# Tuning a nanobody against a Nocardioides DUF4232 protein

A tryptophan sits on a strand of this target, with a methionine and a pair of arginines close by in the sequence. The target is a DUF4232 domain-containing protein from Nocardioides, possibly just one domain of it, and the binder is a nanobody. All structures and binding outcomes here were computed, and none was measured in an assay.

Target: MSTTADRRPRRKALAALLVGILVATGCADAQEEPLRPTSTDGGPSEPAQDVPRPDVTFDVEVSPGSDAIAVSWSLTNTGDAPLMVVDRVPRASGASVAYDPEEAYVVGGDDGAVQVAQRLYDLPETDRMTWARLPRAGATELAPGDVLRRDLAVELPLRRSSPWGDDIGHGPIELPDPVTSVQFCLGVVAGEPEPSWGLDRTDGEVLLNHGGGAVAAQHVLCSDPIPLD

Starting nanobody: QVQLQESGGGLVQAGGSLRLSCAASERLSSLAAMGWFRQAPGREREFLAQINFITDSIYYAESVKDRTTISRDNAKNTVYLEMNNLNADDTGIYFCAAKKPSGRVVPSEYDYWGQGTQVTVSS

Co-folded model of the target and the binder:
Amino acid sequence: MSTTADRRPRRKALAALLVGILVATGCADAQEEPLRPTSTDGGPSEPAQDVPRPDVTFDVEVSPGSDAIAVSWSLTNTGDAPLMVVDRVPRASGASVAYDPEEAYVVGGDDGAVQVAQRLYDLPETDRMTWARLPRAGATELAPGDVLRRDLAVELPLRRSSPWGDDIGHGPIELPDPVTSVQFCLGVVAGEPEPSWGLDRTDGEVLLNHGGGAVAAQHVLCSDPIPLD
Amino acid sequence: QVQLQESGGGLVQAGGSLRLSCAASERLSSLAAMGWFRQAPGREREFLAQINFITDSIYYAESVKDRTTISRDNAKNTVYLEMNNLNADDTGIYFCAAKKPSGRVVPSEYDYWGQGTQVTVSS
Repeated sequence: MSTTADRRPRRKALAALLVGILVATGCADAQEEPLRPTSTDGGPSEPAQDVPRPDVTFDVEVSPGSDAIAVSWSLTNTGDAPLMVVDRVPRASGASVAYDPEEAYVVGGDDGAVQVAQRLYDLPETDRMTWARLPRAGATELAPGDVLRRDLAVELPLRRSSPWGDDIGHGPIELPDPVTSVQFCLGVVAGEPEPSWGLDRTDGEVLLNHGGGAVAAQHVLCSDPIPLD
Repeated sequence: QVQLQESGGGLVQAGGSLRLSCAASERLSSLAAMGWFRQAPGREREFLAQINFITDSIYYAESVKDRTTISRDNAKNTVYLEMNNLNADDTGIYFCAAKKPSGRVVPSEYDYWGQGTQVTVSS
């Protein structure tokens, strides 16, 4: 009669090893929590980012209503260098494009989340499409000590709005259904402009390319997600 | 209702170029985007190029990017497609299509289509 159940004898031996396992469990828990490199305020409201947060104070209120989601934000430059705030989104204006501080992008995320944003986005990953002219967003230069304030509203029901359009060669991209939460995000670009930013200064407009070097210099500031019923 | 009319099709020698026009019944500034498609016999309709009037962007299907140009003439309400270095695989019916804005957003679908123009590439 073979009692090849290795689990019986190893239980007694594992009793001593359980003390060691408890120590290892404690170490693993400590390693996962202490260091969030993206914020010193301890909030998990922002995704991890390679670009350091600039010295700013960001205040935002996201207020869902029956017909629209209202967003009110302010940004103070508390640092010693100018920033570019990506606060103007293109819309059609007669025969041209207007970069409008009351417009926002609306893009889908994971788990029913939607981002309402005034920011730059990376070039999408696709082997089906090539952009010959990149889309742009407007920016406002914010000097040290200055404050910028914007108010906007996005109509309900939410409709997707991406600088890359609705289809990047794999069929239409839709918002999540249902939409379970919304957050607002603002892009802030710091550092010396490079040609890859596509920086254009015309008639009081400051324009930056999506999908270019400015995205690599952008830090994205986000509100906490707000649940939607 | 947007009406679209293609022109410039016909017979082209291999290695040559095509130059198509699409006239819209409205100002281009009232549209969100226009694009070009083609359909070879027995095949699915294929995207070629789009110009987006709201985002001011232009993109092409990867397969044709090196030999294709989309452009516009706002005064004529017309969008153009130029394609160089044609071969027999470029034979088909070429369509232009348009999207109108839904509010301030470019919709996902092309709602308006021209009747198409035949392009035949002879070797």

Residues are numbered sequentially along each chain, not by an antibody scheme. In the starting model, CDR2 and the framework just after it ran alongside target residues 128 to 136, while CDR1 and CDR3 touched other parts of the surface.

## I54V/D56G/S57E

The I54V/D56G/S57E variant was predicted to bind less tightly than the starting design, and it had no reliable pose. In CDR2, I54 had rested on the target's R91 and A92, D56 had formed salt bridges with R133 and R136, and S57 had lain against P135. Shrinking one side chain, deleting another and adding a charge could each have hurt. The start remained the running best.

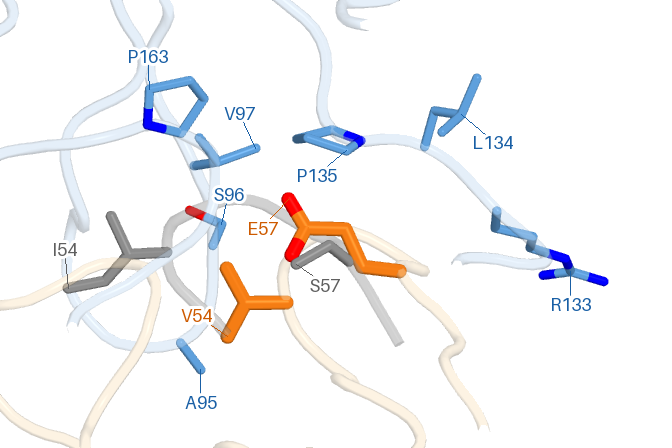
S57E and I54V near target V97, R133 and P135, with old side chains in gray, new ones in orange and target residues in blue. These views use one predicted model apiece and draw its polar contacts as dashes; some don't hold up in repeat predictions, and the text doesn't count them.

## I58L

Engineered into the running best, I58L loosened predicted binding and was dropped. I58 had packed on the target's A132 and R133 and paired with them backbone to backbone, whereas leucine gave no dependable pose. The two side chains are the same size, but isoleucine branches next to the backbone, which may help hold an extended strand.

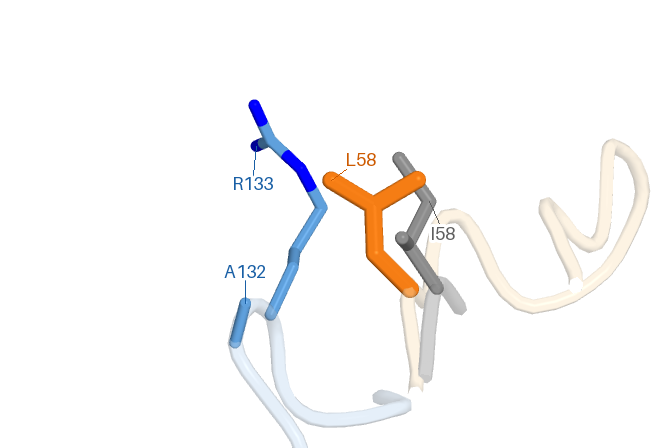
I58L beside target A132 and R133.

## F53N/D56H/S108E

With F53N/D56H/S108E, the binder was predicted to bind far more readily. H56 traded aspartate's salt bridges for hydrogen bonds and packing with the target's R133 and R136, plausibly because a histidine ring can both accept a hydrogen bond and lie against arginine. Position 53 only grazed target V97 before and after. In CDR3, E108 kept a backbone hydrogen bond to target D166 but lost the packing there.

The pose also shifted, pairing the binder's T55 backbone with R136 and bringing its E62 against target D127. No one mutation could take the credit, and all three entered the running best.

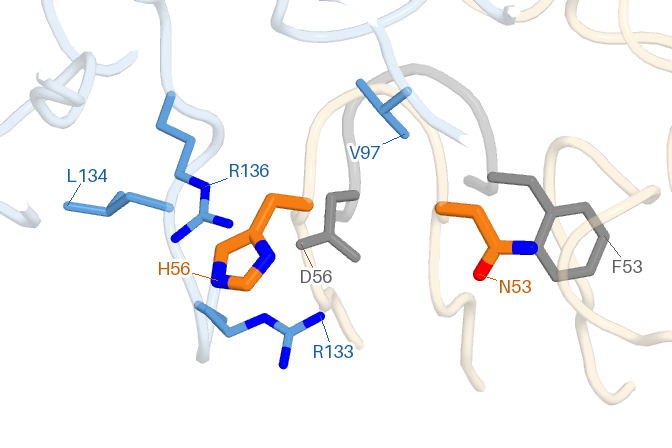
D56H and F53N with target V97, R133 and R136.

## S57D/R104K

The S57D/R104K variant bound far less tightly than the running best in the prediction, with no trustworthy pose, and was discarded. S57 had packed on target P135, and R104 in CDR3 on target R159. Aspartate may be a poor neighbor for a nonpolar proline ring, and lysine lacks arginine's flat tip, but either could have been responsible.

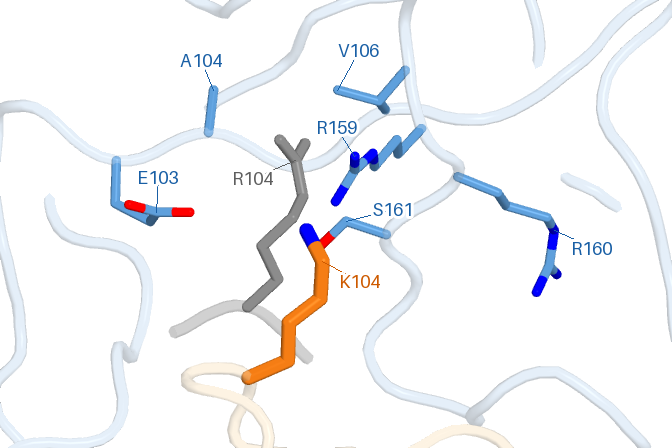
R104K near target E103, R159 and S161.

## G103L/P107G

Introducing G103L/P107G left predicted binding about the same, and the pair was not kept. The binder's G103 had brushed target R91, and leucine brushed target E103 instead. Position 107 stayed at the fringe of target D166. These CDR3 positions probably tolerated change because they contributed little contact.

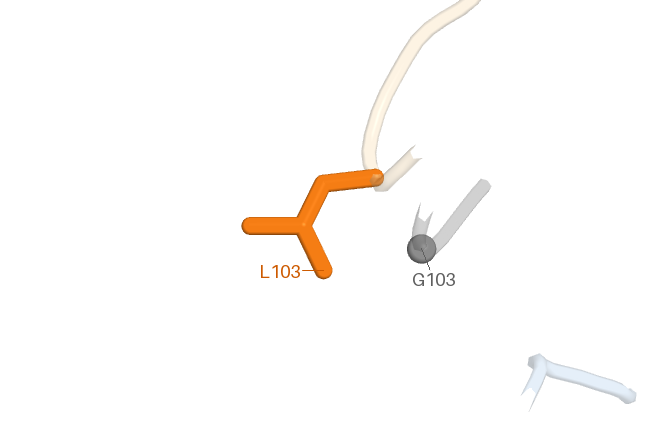
G103L, with no target residue close enough to draw.

## R27K/S57Y/V105H

Carrying R27K/S57Y/V105H, the binder was expected to bind far less readily, so the running best stood. No credible pose emerged. R27 in CDR1 had only skimmed target A95, and V105 the target's Y105 and S161. That made S57, packed against P135, the likeliest suspect: its spot may suit only a small side chain.

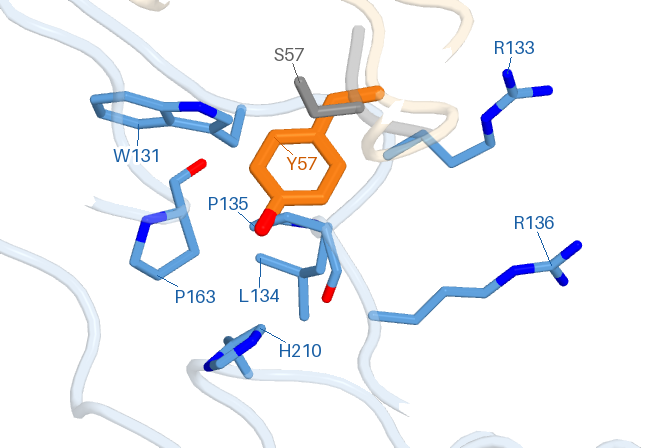
S57Y overlaid on the earlier design's pose, near target W131, P135 and P163.

## I58P/Y59Q

The I58P/Y59Q variant was predicted to bind far less tightly than the running best and was set aside without a convincing pose. Proline has no backbone NH, so it could not fully reproduce I58's pairing with target A132 and R133. Glutamine also put a polar group where Y59 had covered the target's hydrophobic M129 and W131.

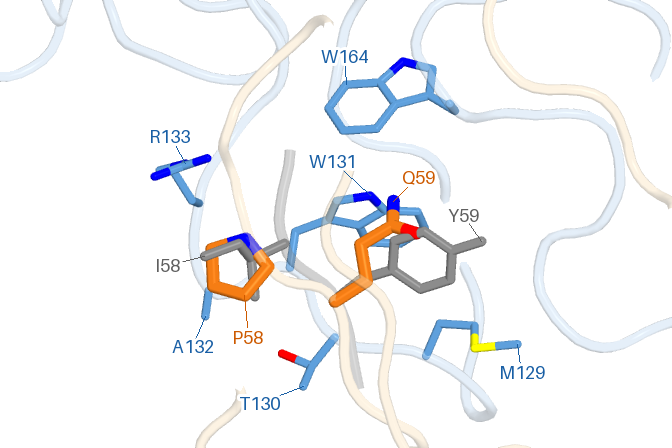
Y59Q and I58P overlaid on the earlier design's pose, along target M129 to R133.

## T55D

On its own, T55D sharply loosened predicted binding and was rejected. Threonine's backbone bond to target R136 gave way to packing on P135, the pose moved, and the binder's H56 stopped packing on R133 and R136. An acid near arginines looks attractive, but this one formed no salt bridge and seemed to unsettle its neighbor.

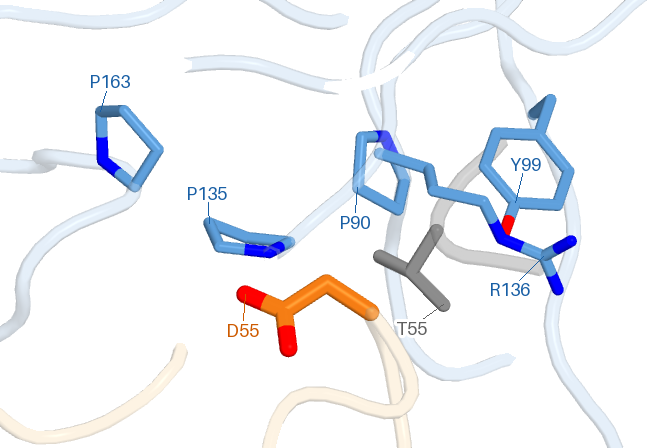
T55D near target P135, R136 and P163.

## H56D/V105Y

With H56D/V105Y, the binder engaged the target far less readily in the model, and neither mutation was kept. Aspartate restored the salt bridges to target R133 and R136, but histidine's packing disappeared, as did the backbone bond from the binder's T55 to R136. The new tyrosine gained packing on target R159. The result hinted that fit against the arginines mattered more than opposite charge, though the tyrosine could have shared the blame.

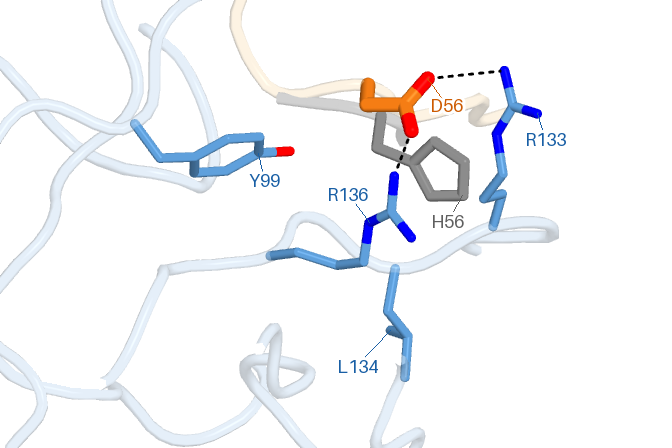
H56D with target Y99, R133 and R136.

## H56E/I58F

The H56E/I58F variant had far weaker predicted binding than the running best, yielded no reliable pose and went no further. Glutamate removed the ring that had lain on target R133 and R136. Phenylalanine, like the earlier substitutes for I58, lacked branching next to the backbone and may have disturbed the pairing with A132 and R133.

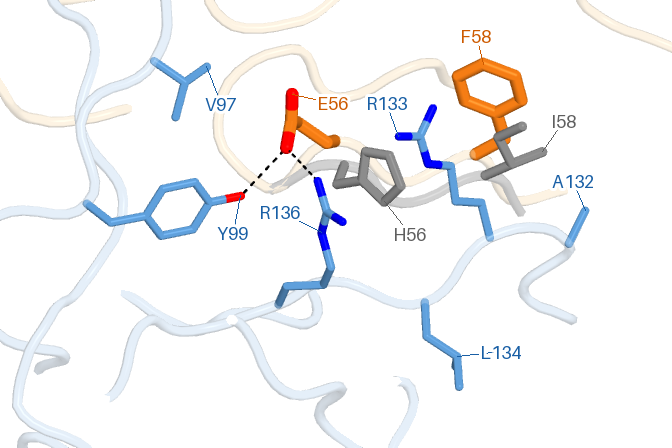
H56E and I58F near target A132, R133 and R136.

## V105D/V106I

Built into the running best, V105D/V106I tightened predicted binding, and both mutations were carried forward. V105 had hardly reached the target, but D105 packed on its G165 and made backbone hydrogen bonds with D166. Position 106 went from no steady contact to packing on target P172. A loosely engaged stretch of CDR3 had apparently found a foothold.

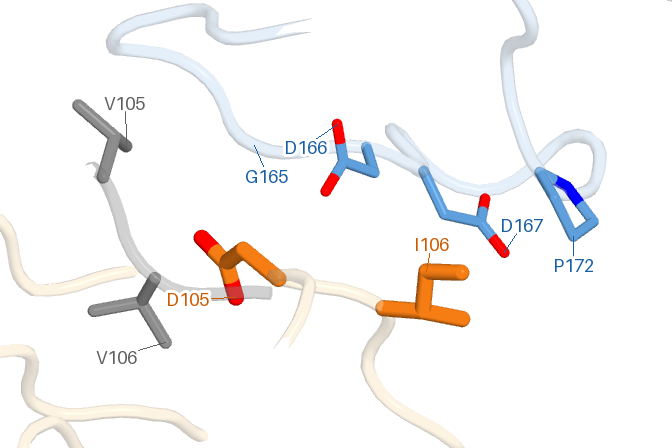
V105D and V106I near target G165, D166 and P172, with the old binder overlaid on the new pose.

## I106T

With I106T, the binder was predicted to bind about as before, so isoleucine stayed. The smaller, polar threonine gave up target P172 and only brushed R159 and D166. The P172 contact therefore looked dispensable, pointing to D105 as the likelier source of the previous gain.

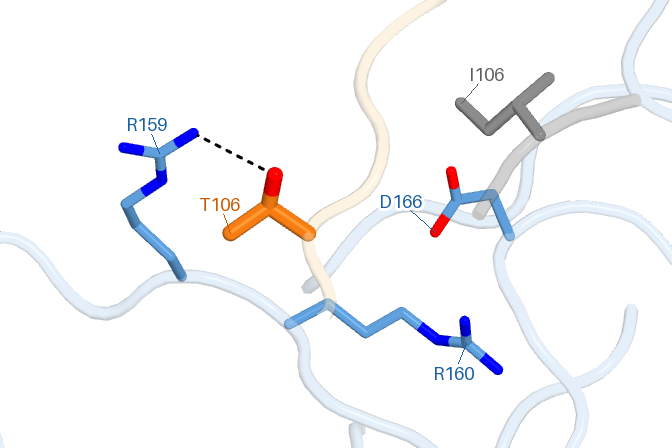
I106T near target R159 and D166, with the old binder overlaid on the new pose.

## S29I/N53T

The S29I/N53T variant was predicted to bind less tightly than the running best and was not adopted. Isoleucine turned a light CDR1 touch into packing on target A95, position 53 still grazed V97, and the binder's R104 gained a salt bridge with target E103. These contacts did not explain the loss.

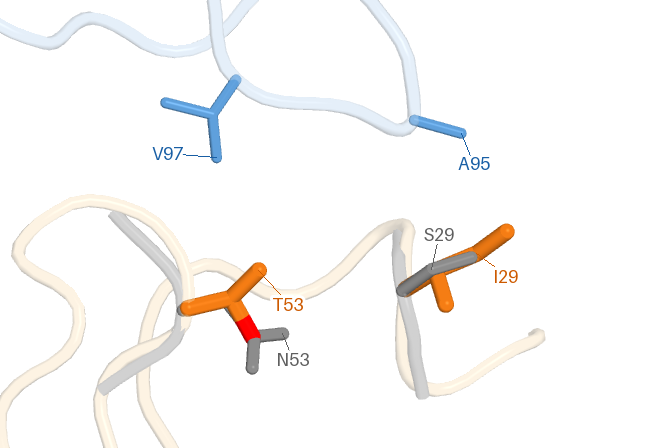
S29I and N53T beside target A95 and V97.

## Y59L

Added to the running best, Y59L tightened predicted binding and was kept. Leucine packed on target M129 and W131, just as tyrosine had, but the pose shifted. The binder's T55 gained packing on P135, its I58 settled on A132, and its R104 formed a salt bridge with target E103. A more compact hydrophobic side chain may have let CDR2 seat more closely.

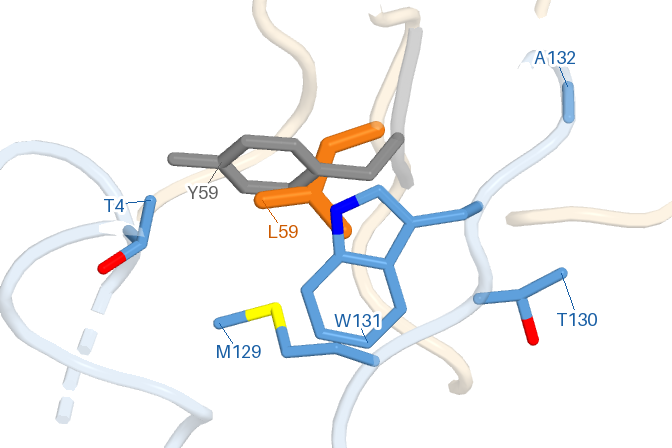
Y59L beside target M129 and W131.

## S29T/I54R/R104L

Bearing S29T/I54R/R104L, the binder was modelled as binding far less readily, and the running best held. T29 kept serine's packing on target A95, but R54 only skimmed the P90 and R91 region where isoleucine had packed, perhaps repelled by R91. L104 lost arginine's packing on R91 and its salt bridge with target E103.

As the pose moved, the binder's T55 reached target P163, but its H56, E62 and P101 lost packing on R136, D127 and A92, respectively.

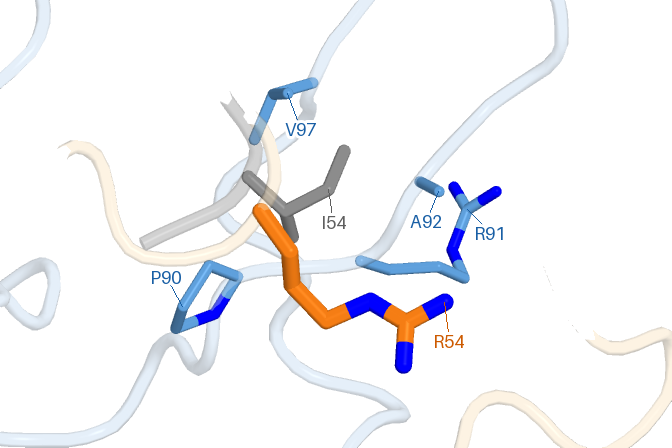
I54R near target P90, R91, A92 and V97.

## The final design

The best design overall carried F53N/D56H/Y59L/V105D/V106I/S108E. It had a confidently modelled interface and was predicted to bind far more tightly than the start.

Final nanobody: QVQLQESGGGLVQAGGSLRLSCAASERLSSLAAMGWFRQAPGREREFLAQINNITHSILYAESVKDRTTISRDNAKNTVYLEMNNLNADDTGIYFCAAKKPSGRDIPEEYDYWGQGTQVTVSS

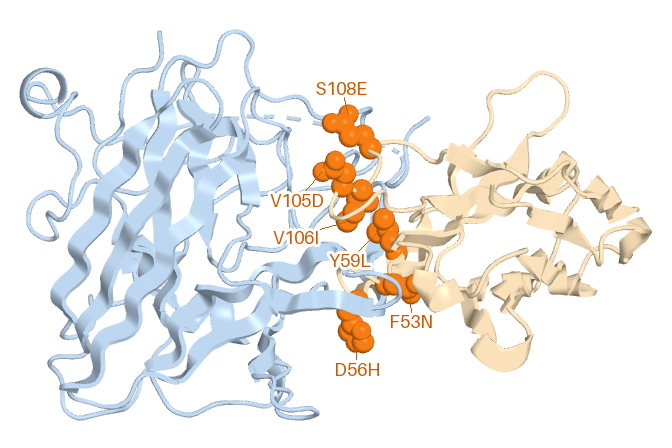
The final complex, with the target in pale blue, the binder in pale orange and side chains that differ from the start as orange spheres.

## What this target wants

The predictions favored a binder that pairs backbones with the target between R128 and R136, through binder positions 55, 58, 60 and 62. Along that stretch they preferred threonine at 55, histidine at 56 against R133 and R136, a small serine at 57 against P135, and isoleucine at 58. A compact hydrophobic leucine suited position 59, over M129 and W131, with the binder's F47 also resting on M129.

Around that core, the favored design kept a nonpolar I54 on target P90 to A92 and a basic R104 by target E103. It also had an acidic D105, which formed a salt bridge with target R159 in the final model. Binder positions 103, 106 and 107 appeared more forgiving.

The predictions argued most directly against leucine at 58 and aspartate at 55, each tested alone. Acids at 56 or 57, bulk at 57, proline or phenylalanine at 58, glutamine at 59, arginine at 54 and replacing R104 also fared poorly, though only alongside other mutations. Despite the target's arginines, the models seemed to reward backbone pairing and snug packing over added negative charge in CDR2.